# Antibody substitutions against a Streptococcus suis MucBP domain-containing protein

Target sequence: AHAPENGVVKEGEQTITYEYKEKVETPVVKTGSVVARYVIEGTEDEIADDKSVKPTDTPVDEPYGDTPPATITKDGKTYELVRTRTNEGDAPSNGTVVEGEQTITYEYKEKVETPV

Starting antibody Fv: VH: DVQLQESGPSLVKPSQTLSLTCSVTGDSIKIGFLSWIRKFPGNRLEYMGYVTDDGDTLYNPSLKSRISITRDTSKNQYYLDLNSVTTEDTATYYCANFPLGYWGQGTLVTVSA VL: DIVLTQSPATLSVTPGNSVSLSCRASQSVNKYLHWYQQKSHESPRLLIKAASTLESGIPSRFSGSGSGTDFTLSINSVETEDFGMYFCQQSLNALFTFGGGTKLEIK

Folding the sequences together gives this model.
Amino acid sequence: AHAPENGVVKEGEQTITYEYKEKVETPVVKTGSVVARYVIEGTEDEIADDKSVKPTDTPVDEPYGDTPPATITKDGKTYELVRTRTNEGDAPSNGTVVEGEQTITYEYKEKVETPV
Amino acid sequence: DVQLQESGPSLVKPSQTLSLTCSVTGDSIKIGFLSWIRKFPGNRLEYMGYVTDDGDTLYNPSLKSRISITRDTSKNQYYLDLNSVTTEDTATYYCANFPLGYWGQGTLVTVSA
Amino acid sequence: DIVLTQSPATLSVTPGNSVSLSCRASQSVNKYLHWYQQKSHESPRLLIKAASTLESGIPSRFSGSGSGTDFTLSINSVETEDFGMYFCQQSLNALFTFGGGTKLEIK
Repeated sequence: AHAPENGVVKEGEQTITYEYKEKVETPVVKTGSVVARYVIEGTEDEIADDKSVKPTDTPVDEPYGDTPPATITKDGKTYELVRTRTNEGDAPSNGTVVEGEQTITYEYKEKVETPV
Repeated sequence: DVQLQESGPSLVKPSQTLSLTCSVTGDSIKIGFLSWIRKFPGNRLEYMGYVTDDGDTLYNPSLKSRISITRDTSKNQYYLDLNSVTTEDTATYYCANFPLGYWGQGTLVTVSA
Repeated sequence: DIVLTQSPATLSVTPGNSVSLSCRASQSVNKYLHWYQQKSHESPRLLIKAASTLESGIPSRFSGSGSGTDFTLSINSVETEDFGMYFCQQSLNALFTFGGGTKLEIK
């Protein structure tokens, strides 16, 4: 005699059969969000309101893409796009949603008029 | 599952506008954005630009005012217009979605007198 | 613009041997570097996303590594179906760029 560790015994030769009902698994839908923010290069100083790229409760693996404005005007000053920031935890401007909030950080610098 | 298909002319004369269509079928609503990419003779790939779900566009600066990427959401179609073409615009043109996992078959466009 | 430099331009290999292909970025792209295969008369095929994540349906002999500016695509025990062009592409910057490609050919 034996008892299998998983509780299943072969039928037809002194078997012990455990009845298992097939489970209907309810999927756990993981979700995230993607937000874009606009800062002065090298700072955390925001020059515009955040943009919701993908809202709260967006399913994981949903693709996203965002186009930042080439310029932003704040307090009479014009700022030009420099880069998408690559600090630890920053999201790319294009990708797929992962669980939790992802933040794209765009860096801008004040436009300096070119001397004639 | 998503499928993309380019269509349009295979031959365009210099100075004309190259116009291509990307038709998207399947579960197309979640594409993020639609890109146009071209491959020149010699195997060089160039990213031309994209249009997002929100209708925002970004264009390669090398193509500046020559390029327009538009969409018709009611038809699940996306369009590329490239103005004032030259023989240097001869390439195979692809549409693709991000993360660029779904590509069309590509269509060769030759610019020749 | 972020420039991606691939090396070597051409890599000749006998099937069964292993190879590594290099992609170097002109500035950090963190992990947002992707690898594509393109065989003659086919569309590009995504192999590796985000430096090291194998795309569904791609054989496990393909792997990717690296972050920041230096990236490697490795093919363990090259098969005859693997010959073709390989491209890297970055998605960190709003304007995506591709590397110049590496041609993998039979030795």

The site comprised target strand residues K51, V53, K54, E62–D66, R83, T84, N94 and G95, with loop residues T67, P68, R85, T86 and D90–S93. Target residues carry no prefix, while H: and L: mark the antibody's heavy and light chains, each numbered sequentially. All structures and outcomes came from computation, and no affinity was measured.

In the starting model, H:K30 formed a salt bridge with E62, H:F33 lay against G65 and N94, and H:F98 covered N94 and G95. In CDR-H2, H:Y50 hydrogen-bonded to T67 and the D66 backbone, H:L58 rested on T67, and H:D56 paired with K51 while sitting near the like-charged D66. The light chain engaged through L:Y32, L:L92 and L:F96.

## Variant 1: L:Y32S, L:L92Y and L:N93D

Together, L:Y32S, L:L92Y and L:N93D were predicted to be strongly beneficial. In CDR-L3, L:Y92 kept the leucine's contacts with T84, T86 and P92, added R85 and A91, and hydrogen-bonded to the R85 backbone. Its own backbone bonded to S93. L:D93 replaced a loosely engaged asparagine, bonding to T84 and, through its backbone, to S93 and N94.

In CDR-L1, L:S32 gave up the tyrosine's bond to the D90 backbone and most of its P92 contact. The CDR-L3 gains probably outweighed this, although no substitution was isolated. All three entered the working design.

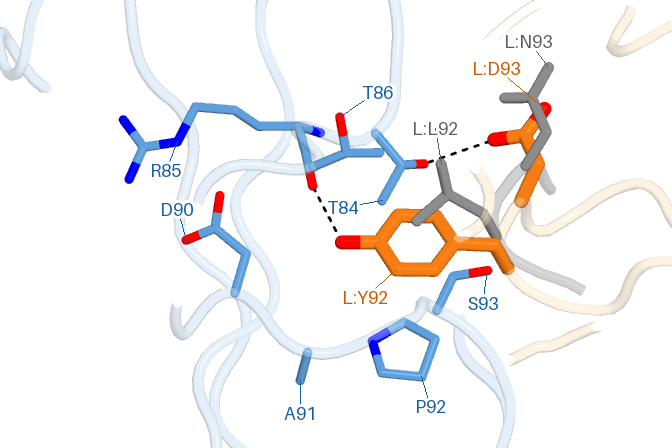
L:L92Y and L:N93D beside T84–T86 and D90–S93, with old side chains gray, new ones orange and target residues blue. Here and below, any dashes link polar atoms that lie close in one sampled model; the text goes by what most predictions agree on, which may be fewer bonds.

## Variant 2: H:Y50L and L:N30Y

H:Y50L with L:N30Y was computed to be highly unfavorable and was dropped. No reliable pose emerged, so only the old contacts offered clues. Leucine could not supply the tyrosine's hydrogen bonds to D66 and T67. In CDR-L1, L:N30 had just grazed T86, N87 and D90, where a ring may have been too bulky.

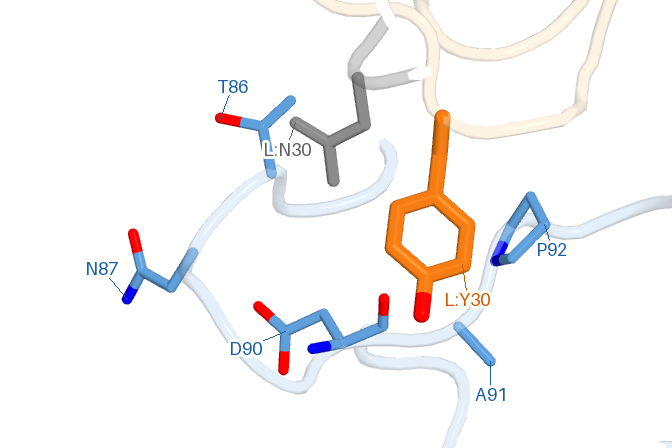
L:N30Y near T86, N87 and D90–P92.

## Variant 3: H:L58I and L:S91E

The prediction for H:L58I and L:S91E was strongly deleterious, and neither was kept. The complex could not be modelled confidently. Isoleucine's earlier branching may have disturbed packing on T67, while glutamate may have forced a charge into the space where the small L:S91 had skirted P92, S93 and N94.

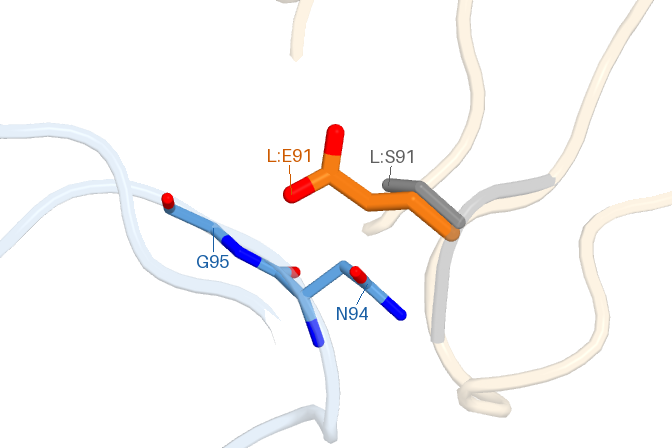
L:S91E near N94 and G95, overlaid on the earlier pose.

## Variant 4: L:Y92E and L:F96Y

L:Y92E plus L:F96Y was computed to be very unfavorable, leaving the working design unchanged. The pose was uncertain. Glutamate presumably could not replace the broad ring surface that had spanned T84–T86, A91 and P92. Also in CDR-L3, L:F96 had rested against N94, where an added hydroxyl might not have fitted.

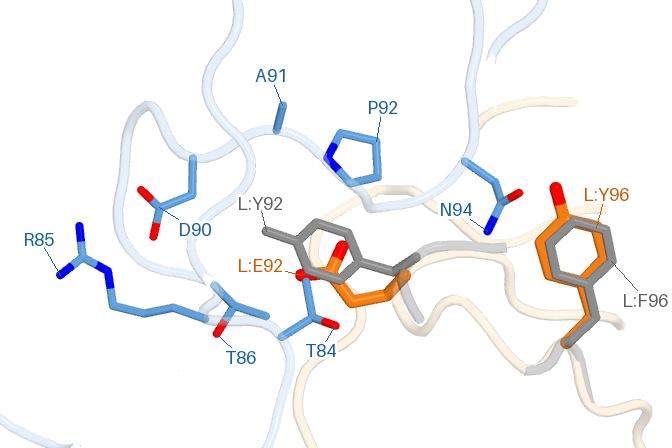
L:Y92E and L:F96Y on the earlier pose, with T84–T86, D90–P92 and N94.

## Variant 5: H:T52S, H:F98D and L:Y92G

Combining H:T52S, H:F98D and L:Y92G was predicted to be severely deleterious, and the set was discarded. No dependable pose was found. H:T52 in CDR-H2 had only brushed G65, so the likelier cost was the loss of two rings: H:F98 in CDR-H3, against P63, N94 and G95, and L:Y92, against the target loop.

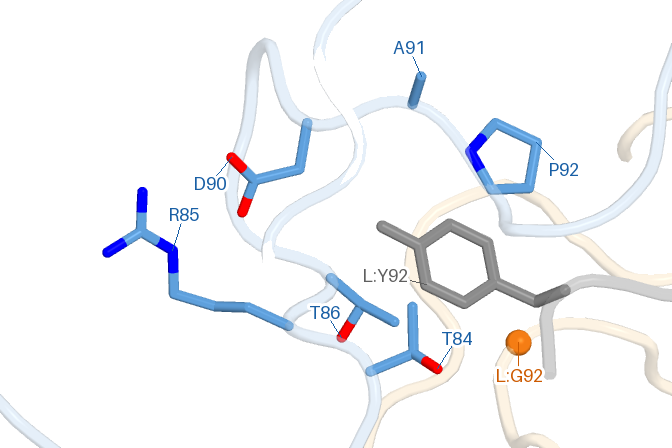
L:Y92G beside T84–T86 and D90–P92.

## Variant 6: H:L58V and L:A94G

H:L58V and L:A94G were computed to be strongly unfavorable together and were not retained. The shorter valine scarcely reached T67, and glycine in CDR-L3 lost the alanine's backbone bond to S93, perhaps through greater flexibility. The antibody shifted, and H:Y50 lost its bond to T67, although L:Y92 gained one to the T84 backbone.

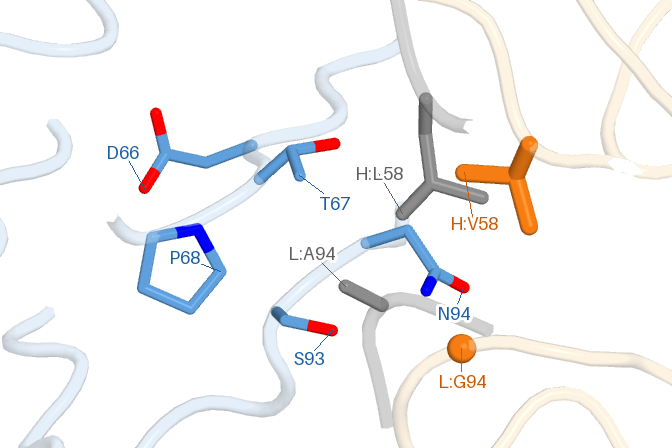
L:A94G and H:L58V with D66–P68, S93 and N94.

## Variant 7: H:Y50L and L:D93E

Pairing H:Y50L with L:D93E was predicted to be highly deleterious, so the working design stood. Leucine made no lasting contact where tyrosine had bonded to D66 and T67. L:E93 lay against T84 but lost the aspartate's bonds to T84, S93 and N94, suggesting that charge alone did not preserve the geometry. The pose moved, and H:F98 came off N94.

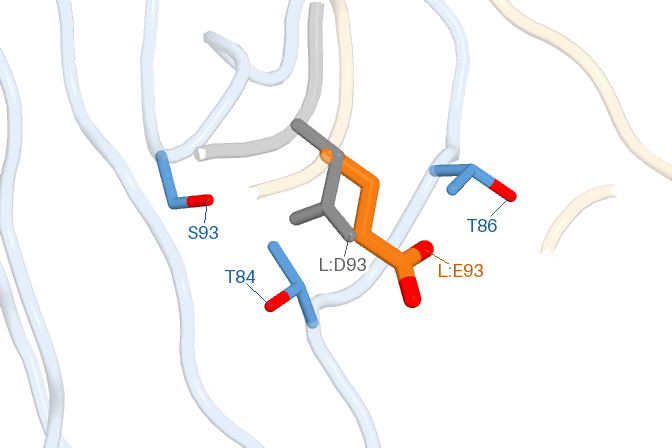
L:D93E near T84, T86 and S93, with the old binder overlaid on the new pose.

## Variant 8: L:S91N and L:D93N

L:S91N and the reversion L:D93N were computed to be very unfavorable as a pair and were set aside. L:N91 turned a light contact into a bond to the N94 backbone, but L:N93 lost the aspartate's hydrogen bonds. H:F33 also lost its packing on G65, and H:Y50 and H:L58 their hold on T67. The new bonds, including H:Y50 to N94, apparently did not compensate.

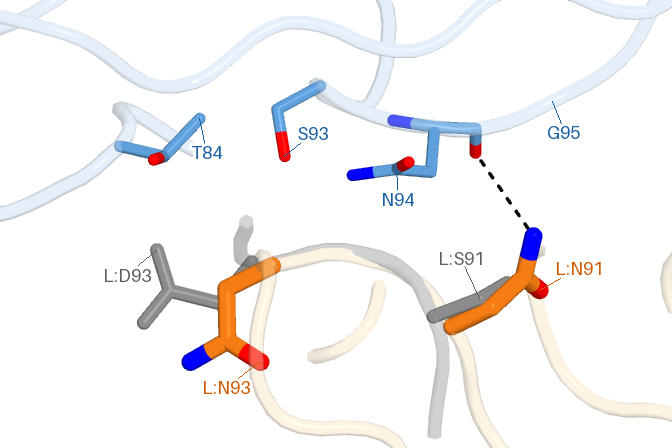
L:D93N and L:S91N beside T84 and S93–G95.

## Variant 9: H:D56G and L:S28M

H:D56G with L:S28M was predicted to be deleterious and was not carried forward. Local contacts explained little: methionine in CDR-L1 met T86 as serine had, and glycine exchanged a faint K51 contact for a faint T67 contact. Elsewhere, the bonds from H:Y50 to T67 and from the L:D93 backbone to N94 disappeared, while H:D53 gained a salt bridge to K54.

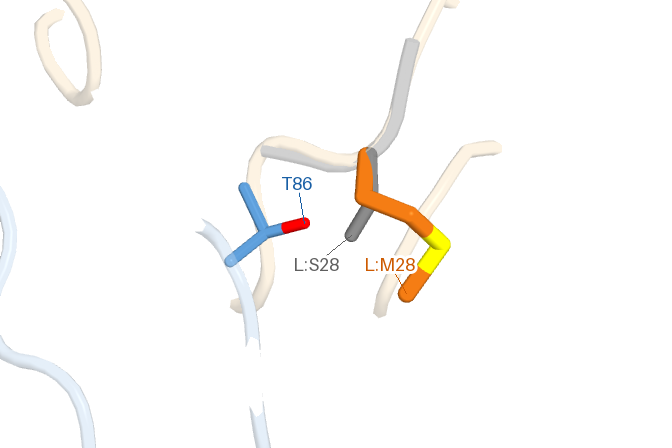
L:S28M beside T86.

## Variant 10: H:F98Y and L:S28G

H:F98Y and L:S28G were computed to be favorable together and joined the working design. H:Y98 stayed against N94 and G95, gave up P63, and added a hydrogen bond to the G95 backbone. L:G28 loosened the T86 contact, and H:Y50 exchanged its T67 bond for one to N94. A hydroxyl near exposed backbone plausibly helped, but its effect was not separated from the glycine's.

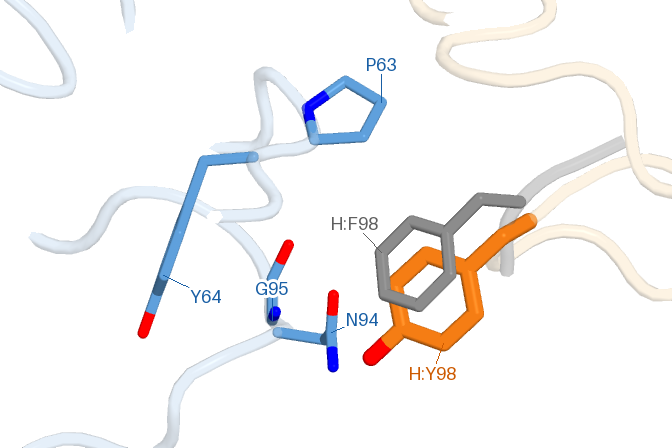
H:F98Y among P63, Y64, N94 and G95.

## Variant 11: H:Y50R and H:D53N

The prediction for H:Y50R with H:D53N was beneficial, and both were adopted. Direct contacts did not explain this. Arginine lost the tyrosine's bond to N94 and only skimmed G65–T67 and N94, while neither H:D53 nor H:N53 engaged the target steadily. H:D56 did gain a bond to T67. Both substitutions made CDR-H2 less negative, which may have suited the nearby D66.

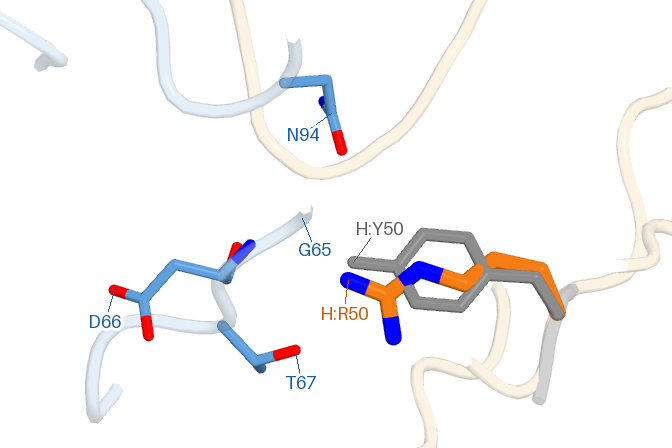
H:Y50R near G65–T67 and N94.

## Variant 12: H:T52I, H:P99Y and L:A94L

H:T52I, H:P99Y and L:A94L were jointly computed to be highly unfavorable, and none was kept. No trustworthy pose resulted. H:T52 and H:P99 had lightly touched G65 and P63, respectively, and L:A94 had bonded to N94 through its backbone. All three replacements were larger, so crowding was plausible, and losing proline may also have reshaped CDR-H3.

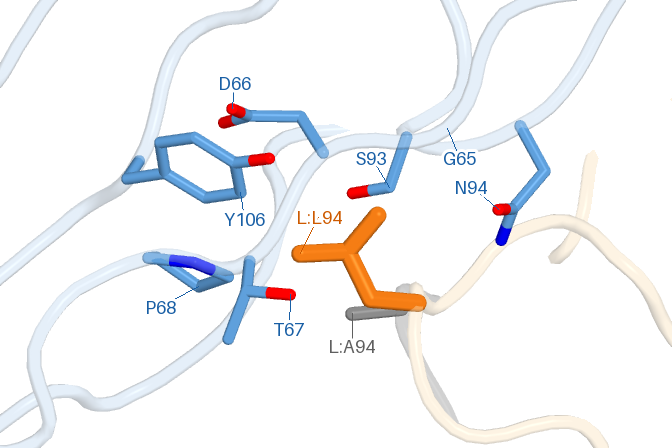
L:A94L on the earlier pose, with G65–P68, S93, N94 and Y106.

## Variant 13: H:L58R and L:Y92I

H:L58R plus L:Y92I was predicted to be strongly deleterious and was discarded. Arginine retained little of the leucine's packing on T67. L:I92 preserved the backbone bonds to S93 and contact with T86 and P92, but lost T84, A91 and R85, including the hydrogen bond. Backbone pairing seemed insufficient to offset these side-chain losses.

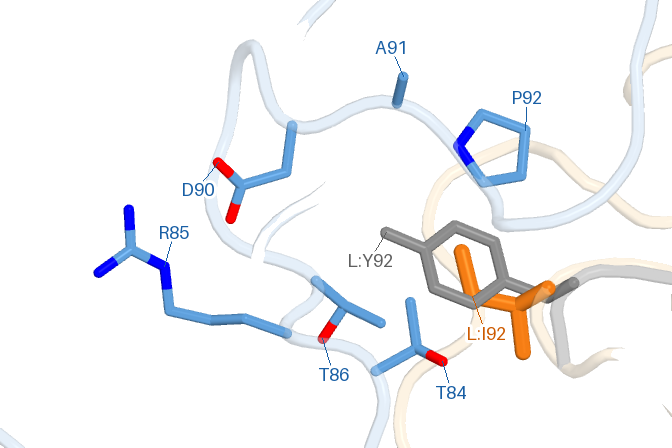
L:Y92I beside T84–T86 and D90–P92.

## Variant 14: H:D56H and L:S32L

The computed effect of H:D56H and L:S32L was very unfavorable, and the working design stayed as it was. The antibody could not be placed reliably. Histidine may have broken the aspartate's bond to T67. L:S32 had only grazed P92, but the starting design had accommodated tyrosine there, so leucine's size alone was a doubtful explanation.

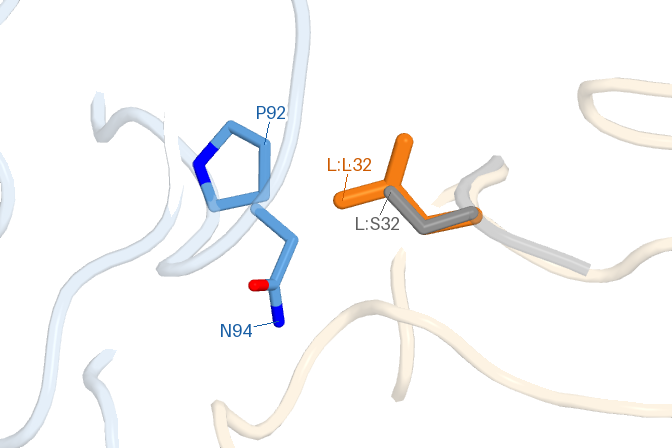
L:S32L near P92 and N94, overlaid on the earlier pose.

## Variant 15: L:Y92N and L:D93Q

L:Y92N with L:D93Q was predicted to be deleterious and was not adopted. Both amides bonded to the T84 backbone, and the loop's backbone bonds to S93 and N94 survived. However, L:N92 kept only P92 from the tyrosine's packing and lost the R85 bond. The polar contacts may have softened the cost of removing the ring.

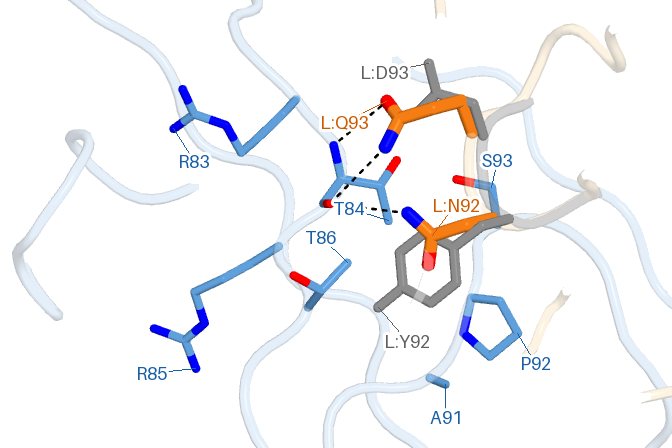
L:Y92N and L:D93Q with R83–T86 and A91–S93.

## The resulting design

The best design was variant 11: VH: DVQLQESGPSLVKPSQTLSLTCSVTGDSIKIGFLSWIRKFPGNRLEYMGRVTNDGDTLYNPSLKSRISITRDTSKNQYYLDLNSVTTEDTATYYCANYPLGYWGQGTLVTVSA VL: DIVLTQSPATLSVTPGNSVSLSCRASQGVNKSLHWYQQKSHESPRLLIKAASTLESGIPSRFSGSGSGTDFTLSINSVETEDFGMYFCQQSYDALFTFGGGTKLEIK

It carried H:Y50R, H:D53N, H:F98Y, L:S28G, L:Y32S, L:L92Y and L:N93D, and was computed to be far more favorable than the start, with a confidently modelled interface.

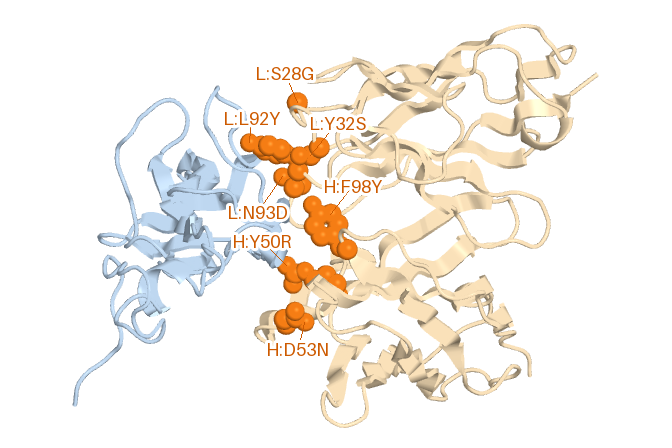
The whole final complex, with the target pale blue, the binder pale orange and side chains that differ from the start as orange spheres.

## What this target wants from a binder

The predictions favored a CDR-L3 whose backbone, from L:S91 to L:A94, hydrogen-bonded to S93 and N94. Its preferred side chains were L:Y92, spreading across T84–T86, A91 and P92 and bonding to the R85 backbone, and the short polar L:D93, bonding to T84. Small residues flanked them.

Aromatic rings were favored around this core: L:F96 on N94, H:Y98 on N94 and G95, and the unvaried H:F33 on Y64 and G65. The H:Y98 hydrogen bond was absent from the final model, making its packing the steadier feature. CDR-H2 held T67 through H:D56, the H:T57 backbone and hydrophobic H:L58, while H:D54 paired with K54. Arginine at H:50 was favored alongside H:N53.

The predictions disfavored variants that removed the ring at L:92 or H:98, replaced L:D93, H:D56 or H:L58, enlarged L:S91, changed the size of L:A94, or put leucine at H:50. Because every variant combined substitutions, these cautions applied to the combinations, and each position's share remained an inference.